Nanobody design against a DUF930 domain-containing protein

The target was the DUF930 domain-containing protein of Paludibacterium paludis.

Target sequence: MQTVLWKSVMTTVLIGITALAHADEPVKLSEAQQKRVDAAIARLKSAEDRATASAWSTAKKAAEILCGPASLRAAKKQDPSVDKVFLGDNSTESLKLVSAGRLEGRGSMRTRKGWRDMTFVCTLNPMSGKTVRVAITPTR

Starting nanobody, numbered sequentially along the chain: DVQLQASGGGSVQAGGSLRLSCVASQNIAGIDGFGWYRQVPGSQRERVALIFLRDGYDAGSVEGRFTISRDNAKNSIYLQMNNLKPEDSAVYYCRAPNSDRYWGQGTQVTVSS

All structures and binding effects described here were predicted by computation, and none was measured in a laboratory.

In trial 1, p.Tyr57Trp/p.Asn98Gly was predicted to impair binding relative to the starting design, which remained the baseline. Binder Tyr57, in CDR2, had rested against target Lys84, Arg110 and Trp115, while Asn98, in CDR3, had a backbone hydrogen bond to target Asp89. The variant could not be placed reliably, and the effects of the larger ring and the flexible glycine could not be separated.

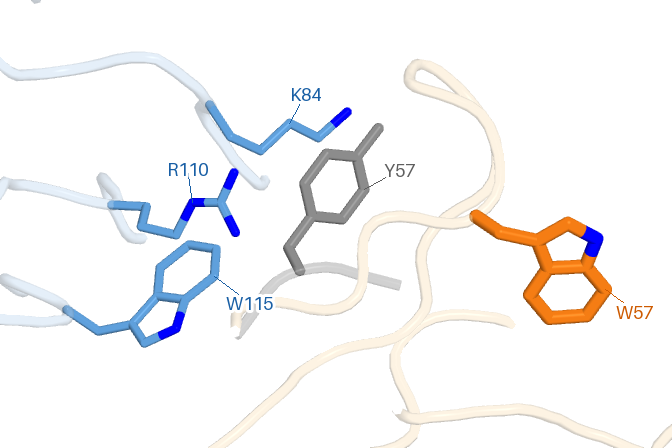
The p.Tyr57Trp replacement near target Lys84, Arg110 and Trp115, with the old side chain gray, the new one orange and target residues blue. Dashes in these pictures mark polar contacts in a single prediction; some don't hold up in repeat predictions, and the text doesn't count them.

For p.Leu53Ile/p.Tyr57Leu in trial 2, the model expected binding to fall. Binder Leu53, also in CDR2, had packed against target Leu44, Asp49, Thr52 and Trp56. Both replacements were hydrophobic, but one moved a branch point and the other removed an aromatic ring. No dependable pose emerged to show which mattered.

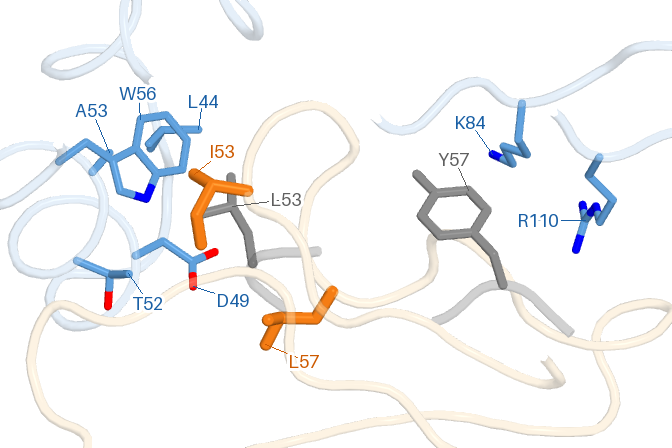
The p.Leu53Ile/p.Tyr57Leu replacements with target Leu44, Asp49, Thr52, Trp56, Lys84 and Arg110.

Trial 3 built p.Tyr57Ile from the baseline, and it was predicted to be the weaker binder. Its pose was also uncertain, but here the replacement stood alone. Tyrosine's flat ring may have fitted against the target's tryptophan and long basic side chains in a way that branched isoleucine could not.

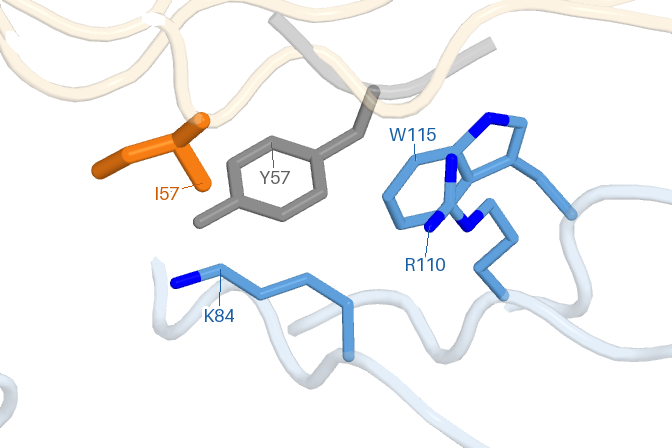
The p.Tyr57Ile replacement beside target Lys84, Arg110 and Trp115.

For the p.Ile31Ser/p.Pro97Thr variant in trial 4, the modelled interface bound better, and it became the baseline. In CDR1, Ile31 had only grazed target Thr52, whereas serine hydrogen-bonded to target Asn90. In CDR3, threonine made only light contact where proline had packed on target Asp89, and binder Asn98 gained a hydrogen bond to the target's Gly88 backbone. Polar groups seemed to suit this target loop, though neither replacement was tested alone.

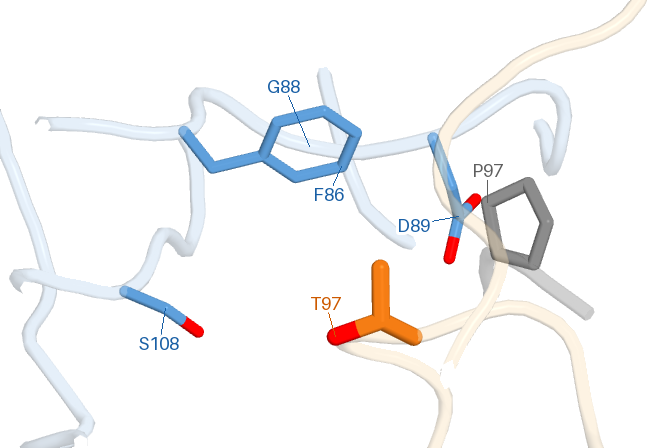
The p.Pro97Thr replacement near target Phe86, Gly88, Asp89 and Ser108.

Once p.Gly33Gln was introduced in trial 5, the predicted interaction strengthened, and the replacement was carried forward. The CDR1 glycine had hardly touched the target. Glutamine packed on target Asp89 and hydrogen-bonded to the Gly88 backbone, a partner that binder Asn98 gave up, while its own backbone bonded to target Asn90. Binder Asp32 also gained a salt bridge to target Lys60, though near the like charge of Glu64. The long amide side chain apparently filled unused space.

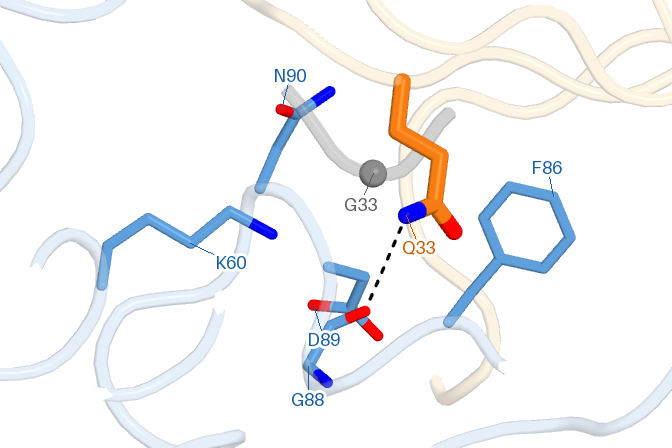
The p.Gly33Gln replacement with target Lys60, Phe86, Gly88, Asp89 and Asn90.

In trial 6, p.Phe52Val/p.Asn98Arg was expected to weaken binding. The binder's CDR2 phenylalanine had spanned target Trp56, Glu64 and Phe86, but valine reached only Phe86. Arg98 traded a backbone bond to target Asp89 for a salt bridge with target Asp117. Lost packing was a plausible cause, although the arginine could also have contributed.

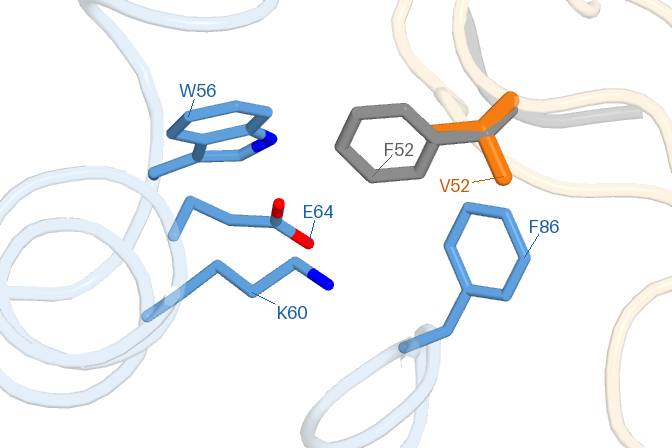
The p.Phe52Val replacement among target Trp56, Lys60, Glu64 and Phe86.

For p.Asp32Tyr in trial 7, the model expected binding to drop. Aspartate had hydrogen-bonded to target Trp56 and paired with Lys60, whereas tyrosine merely brushed target Asn90. Neighbouring binder Gln33 also lost its bonds to the target loop. The ring was probably too bulky for this polar site.

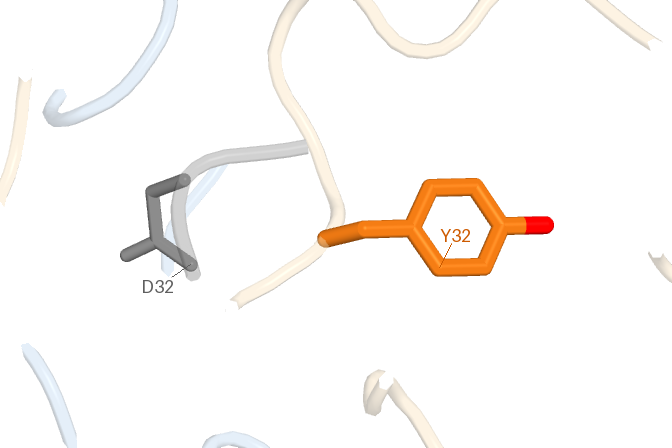
The p.Asp32Tyr replacement, with no target residue close enough to be drawn.

Trial 8 made p.Ala59Val/p.Thr97Ala from the baseline, giving a weaker predicted binder. Valine in CDR2 added packing on target Gly114 and Trp115, which alanine had scarcely reached. Binder Thr97 had by then settled against target Asn90 and Ser91, and shortening it left only faint contact. That loss may have outweighed the added packing.

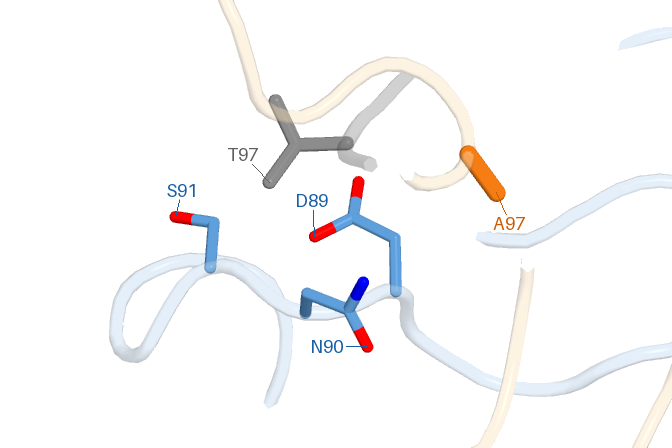
The p.Thr97Ala replacement near target Asp89, Asn90 and Ser91.

For the p.Leu53Ile/p.Asp58Gln variant in trial 9, the computed interface bound about as well as before, and the baseline was kept. Isoleucine still packed on target Thr52, exchanging Asp49 for Trp56. Gln58, in CDR2, lost the salt bridge to target Arg110 but retained the backbone hydrogen bond, suggesting that the charge was dispensable in this pairing.

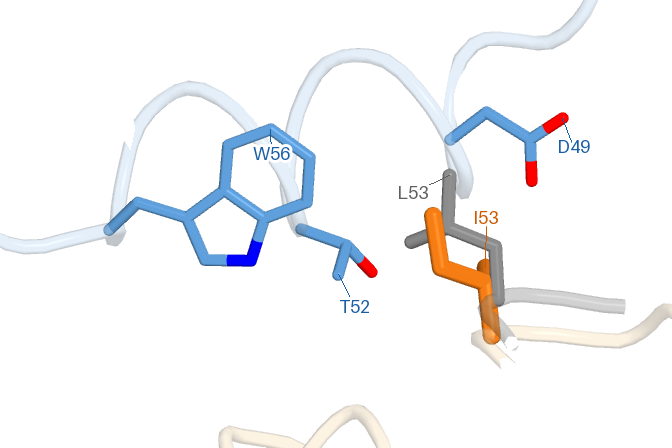
The p.Leu53Ile replacement beside target Asp49, Thr52 and Trp56.

Once p.Asp32Asn/p.Phe34Ile was introduced in trial 10, the modelled interaction strengthened, and both replacements entered the baseline. The pose shifted. Asn32 gave up the Lys60 salt bridge but packed on target Gly88 and hydrogen-bonded to target Lys60, Ser94 and the Ser91 backbone. Ile34, in CDR1, made no lasting contact where phenylalanine had grazed target Asn90. Removing a negative charge near target Glu64 may have helped, but an indirect effect of Ile34 was also possible.

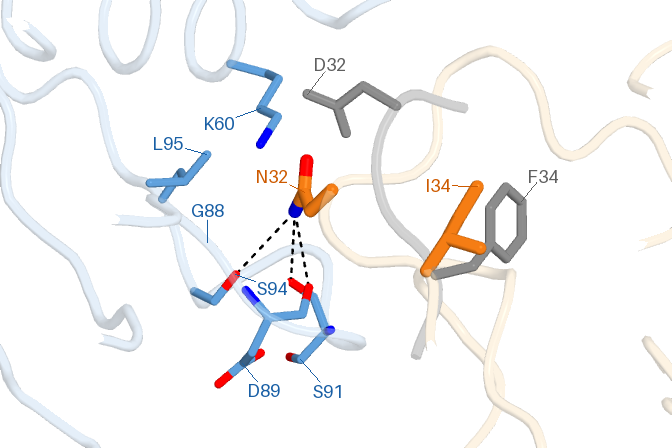
The p.Asp32Asn/p.Phe34Ile replacements with target Lys60, Gly88, Asp89, Ser91, Ser94 and Leu95.

In trial 11, p.Asn32Asp/p.Gln33Met was predicted to impair binding severely. The pose moved again, and Asp32 regained the salt bridge to target Lys60 along with the unfavorable proximity to Glu64. Methionine packed on target Phe86 and Asp89 but lacked the amide that had bonded to Gly88. Binder framework residue Arg47 also lost its salt bridge to target Asp117. Either replacement could have driven the decline.

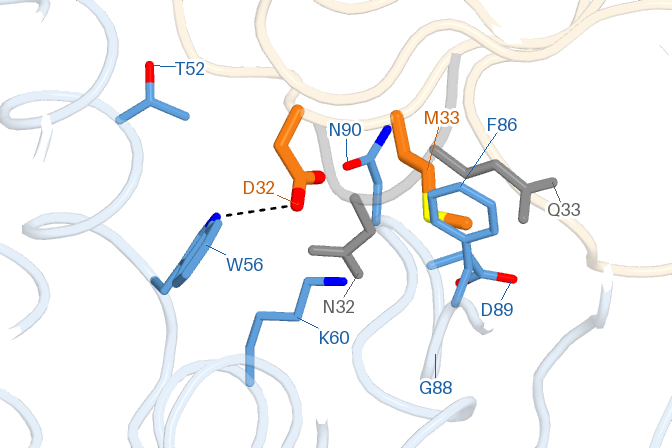
The p.Asn32Asp/p.Gln33Met replacements with target Trp56, Lys60, Phe86, Gly88, Asp89 and Asn90.

For p.Tyr57Asp in trial 12, the model expected binding to fall sharply. Tyrosine had covered target Lys84, Phe86, Arg110 and Trp115, while aspartate offered only a salt bridge to Lys84. Adjacent binder Asp58 also lost its hold on target Arg110. Complementary charge seemed a poor substitute for the ring's broad packing.

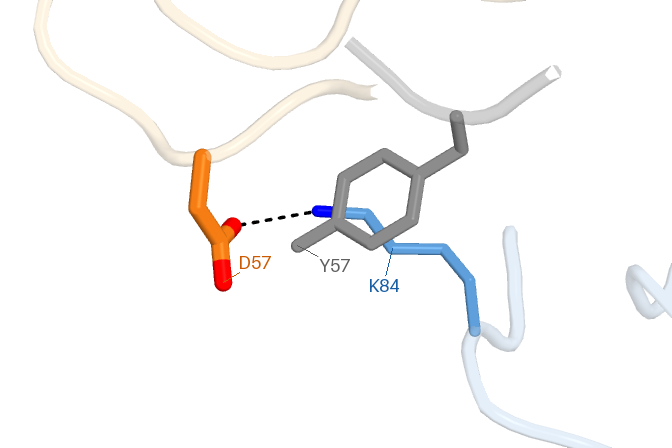
The p.Tyr57Asp replacement beside target Lys84.

Trial 13 built p.Phe52Leu from the baseline, and it was predicted to be neither clearly stronger nor weaker, so it was not adopted. Leucine lost target Lys84 but still reached Trp56, Glu64 and Phe86, suggesting that hydrophobic reach mattered more here than aromaticity. Binder Tyr57 lost some packing, perhaps offset by new bonds elsewhere, including one from binder Gln33 to target Ser108.

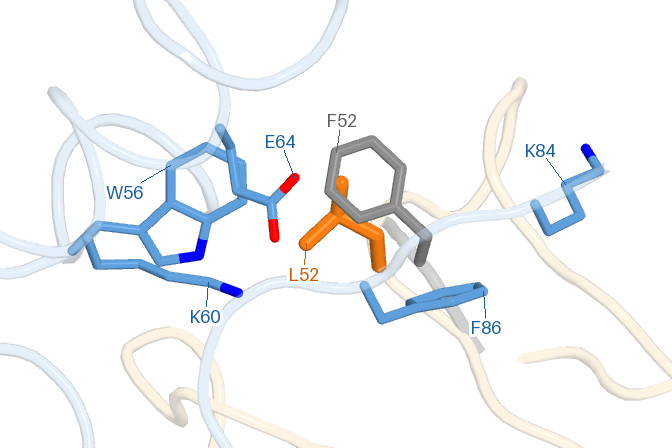
The p.Phe52Leu replacement among target Trp56, Lys60, Glu64, Lys84 and Phe86.

For the p.Ser31Arg/p.Leu53Val variant in trial 14, the predicted interface bound far worse. Serine had lightly touched target Trp56 and Lys60, and arginine found no stable partner. The shorter valine lost target Leu44 and Thr52, while binder Asn32 and Gln33 both lost contact with target Gly88. Thinner packing and a crowded CDR1 were both possible explanations.

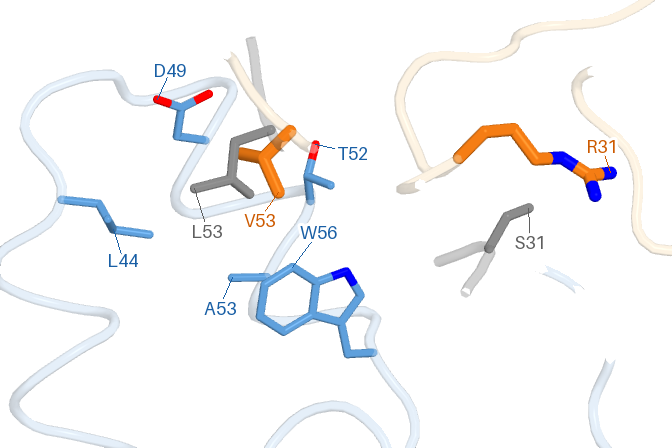
The p.Ser31Arg/p.Leu53Val replacements with target Leu44, Asp49, Thr52, Ala53 and Trp56.

Once p.Tyr57Arg was introduced in trial 15, the computed interaction weakened. Arginine formed a salt bridge with target Glu64 in place of tyrosine's packing, and binder Asp58 again let go of target Arg110. With neither charge able to replace it, tyrosine's particular size and shape appeared to be what this position needed.

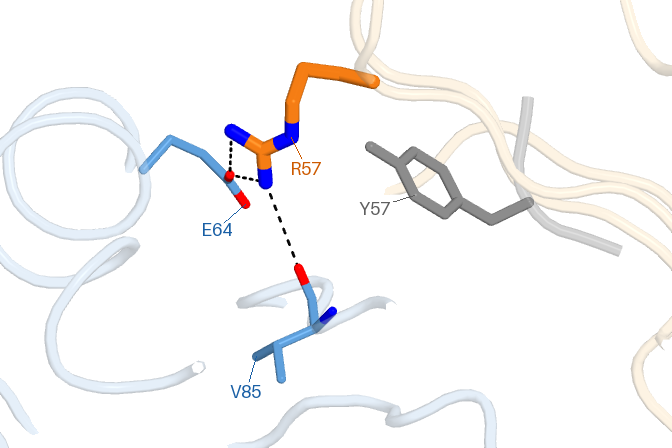
The p.Tyr57Arg replacement near target Glu64 and Val85.

In trial 16, p.Ser31Ile/p.Asn32Ser was predicted to reduce binding. In a shifted pose, Ile31 only skimmed target Asn90, and Ser32 bonded to target Trp56 and Asn90 instead of asparagine's partners. Binder Arg47 lost its salt bridge and Leu53 lost target Leu44, so the CDR1 changes seemed to disturb distant contacts too.

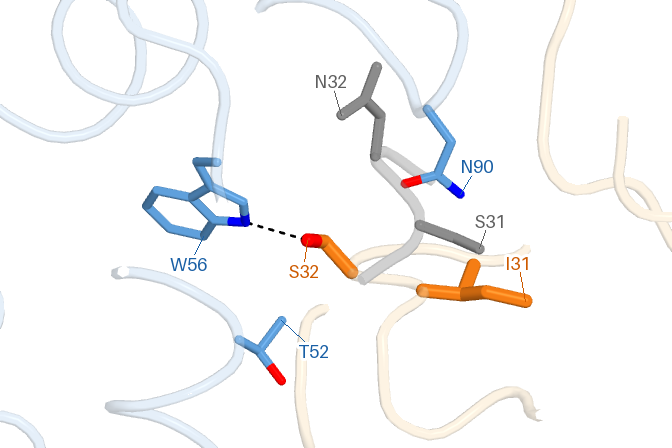
The p.Ser31Ile/p.Asn32Ser replacements with target Thr52, Trp56 and Asn90.

For p.Gln33Phe/p.Asp100Ala in trial 17, the model expected binding to fall steeply. Phenylalanine packed on target Phe86, Asp89 and Asn90 but could not reproduce glutamine's hydrogen bond, and binder Asn32 lost target Gly88 and Ser94. Position 100, in CDR3, had no persistent contact before or after. That pointed toward position 33, without excluding an indirect effect of the alanine.

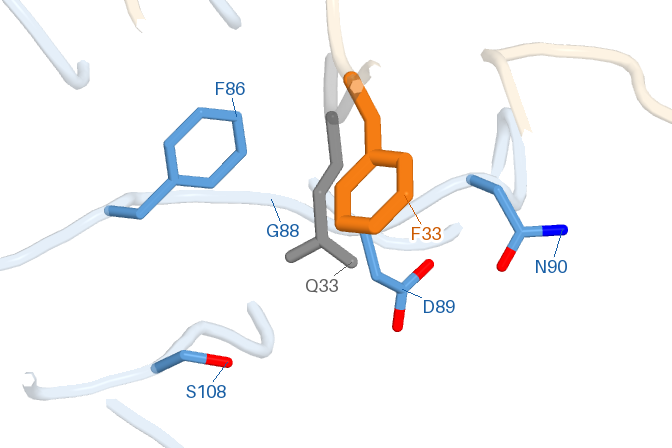
The p.Gln33Phe replacement among target Phe86, Gly88, Asp89, Asn90 and Ser108.

Trial 18 made p.Asn32Ser/p.Asn98Gly from the baseline, with roughly unchanged predicted binding, and the baseline stood. Ser32 kept contact with target Lys60 and Gly88 but lacked the bonds to Ser91 and Ser94. Gly98 exchanged packing on target Thr92 for a backbone-to-backbone bond with Asn90. Serine's acceptability here hinted that Ile31 had been the problem in trial 16, although Gly98 might have compensated.

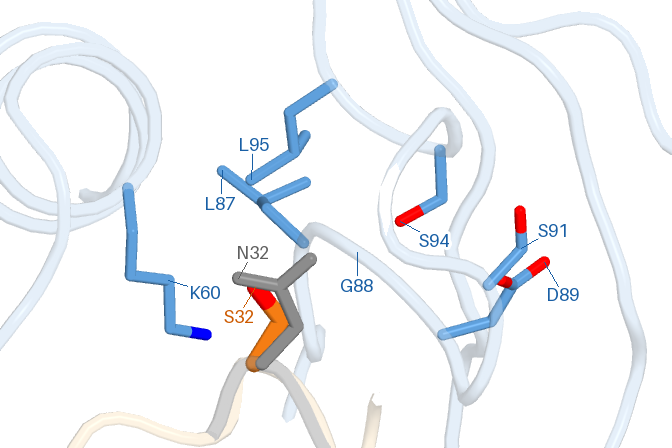
The p.Asn32Ser replacement with target Lys60, Gly88, Asp89, Ser91 and Ser94.

The best design was the baseline from trial 10, carrying p.Ile31Ser/p.Asp32Asn/p.Gly33Gln/p.Phe34Ile/p.Pro97Thr. It had a confidently modelled interface and was predicted to bind far better than the starting design.

Final sequence: DVQLQASGGGSVQAGGSLRLSCVASQNIAGSNQIGWYRQVPGSQRERVALIFLRDGYDAGSVEGRFTISRDNAKNSIYLQMNNLKPEDSAVYYCRATNSDRYWGQGTQVTVSS

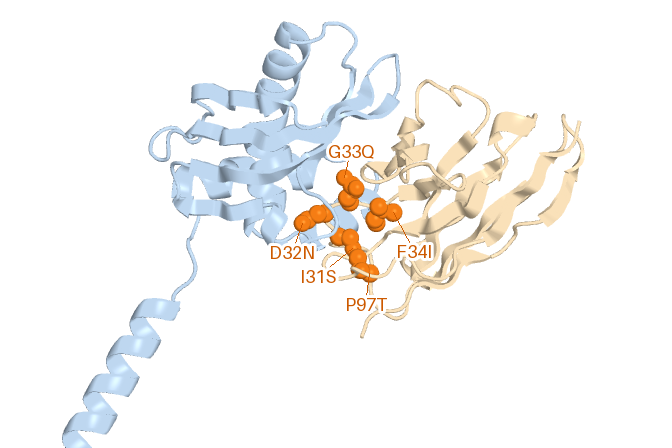
The final complex, with the target pale blue, the binder pale orange and side chains that differ from the start as orange spheres.

Overall, the predictions favored a binder that combined hydrophobic packing from CDR2 with neutral polar contacts from CDR1. Binder Leu50, Phe52, Leu53 and Tyr57 covered the target surface around Trp56, Phe86 and Trp115. Tyrosine was preferred to everything tried at 57, position 52 accepted phenylalanine or leucine, and 53 took leucine or, in one pairing, isoleucine. Binder Arg47, Arg54 and Asp58 added salt bridges to target Asp117, Glu48 and Arg110, respectively.

Against the target loop from Gly88 to Ser91, the predictions favored glutamine at binder position 33, small uncharged polar residues at 31 and 32, and threonine at 97. They argued against a bulky ring at 32 and against trading the ring at 57 for a salt bridge. On the less certain evidence of paired replacements, they also disfavored hydrophobic residues at 33, large residues at 31 and valine at 52 or 53.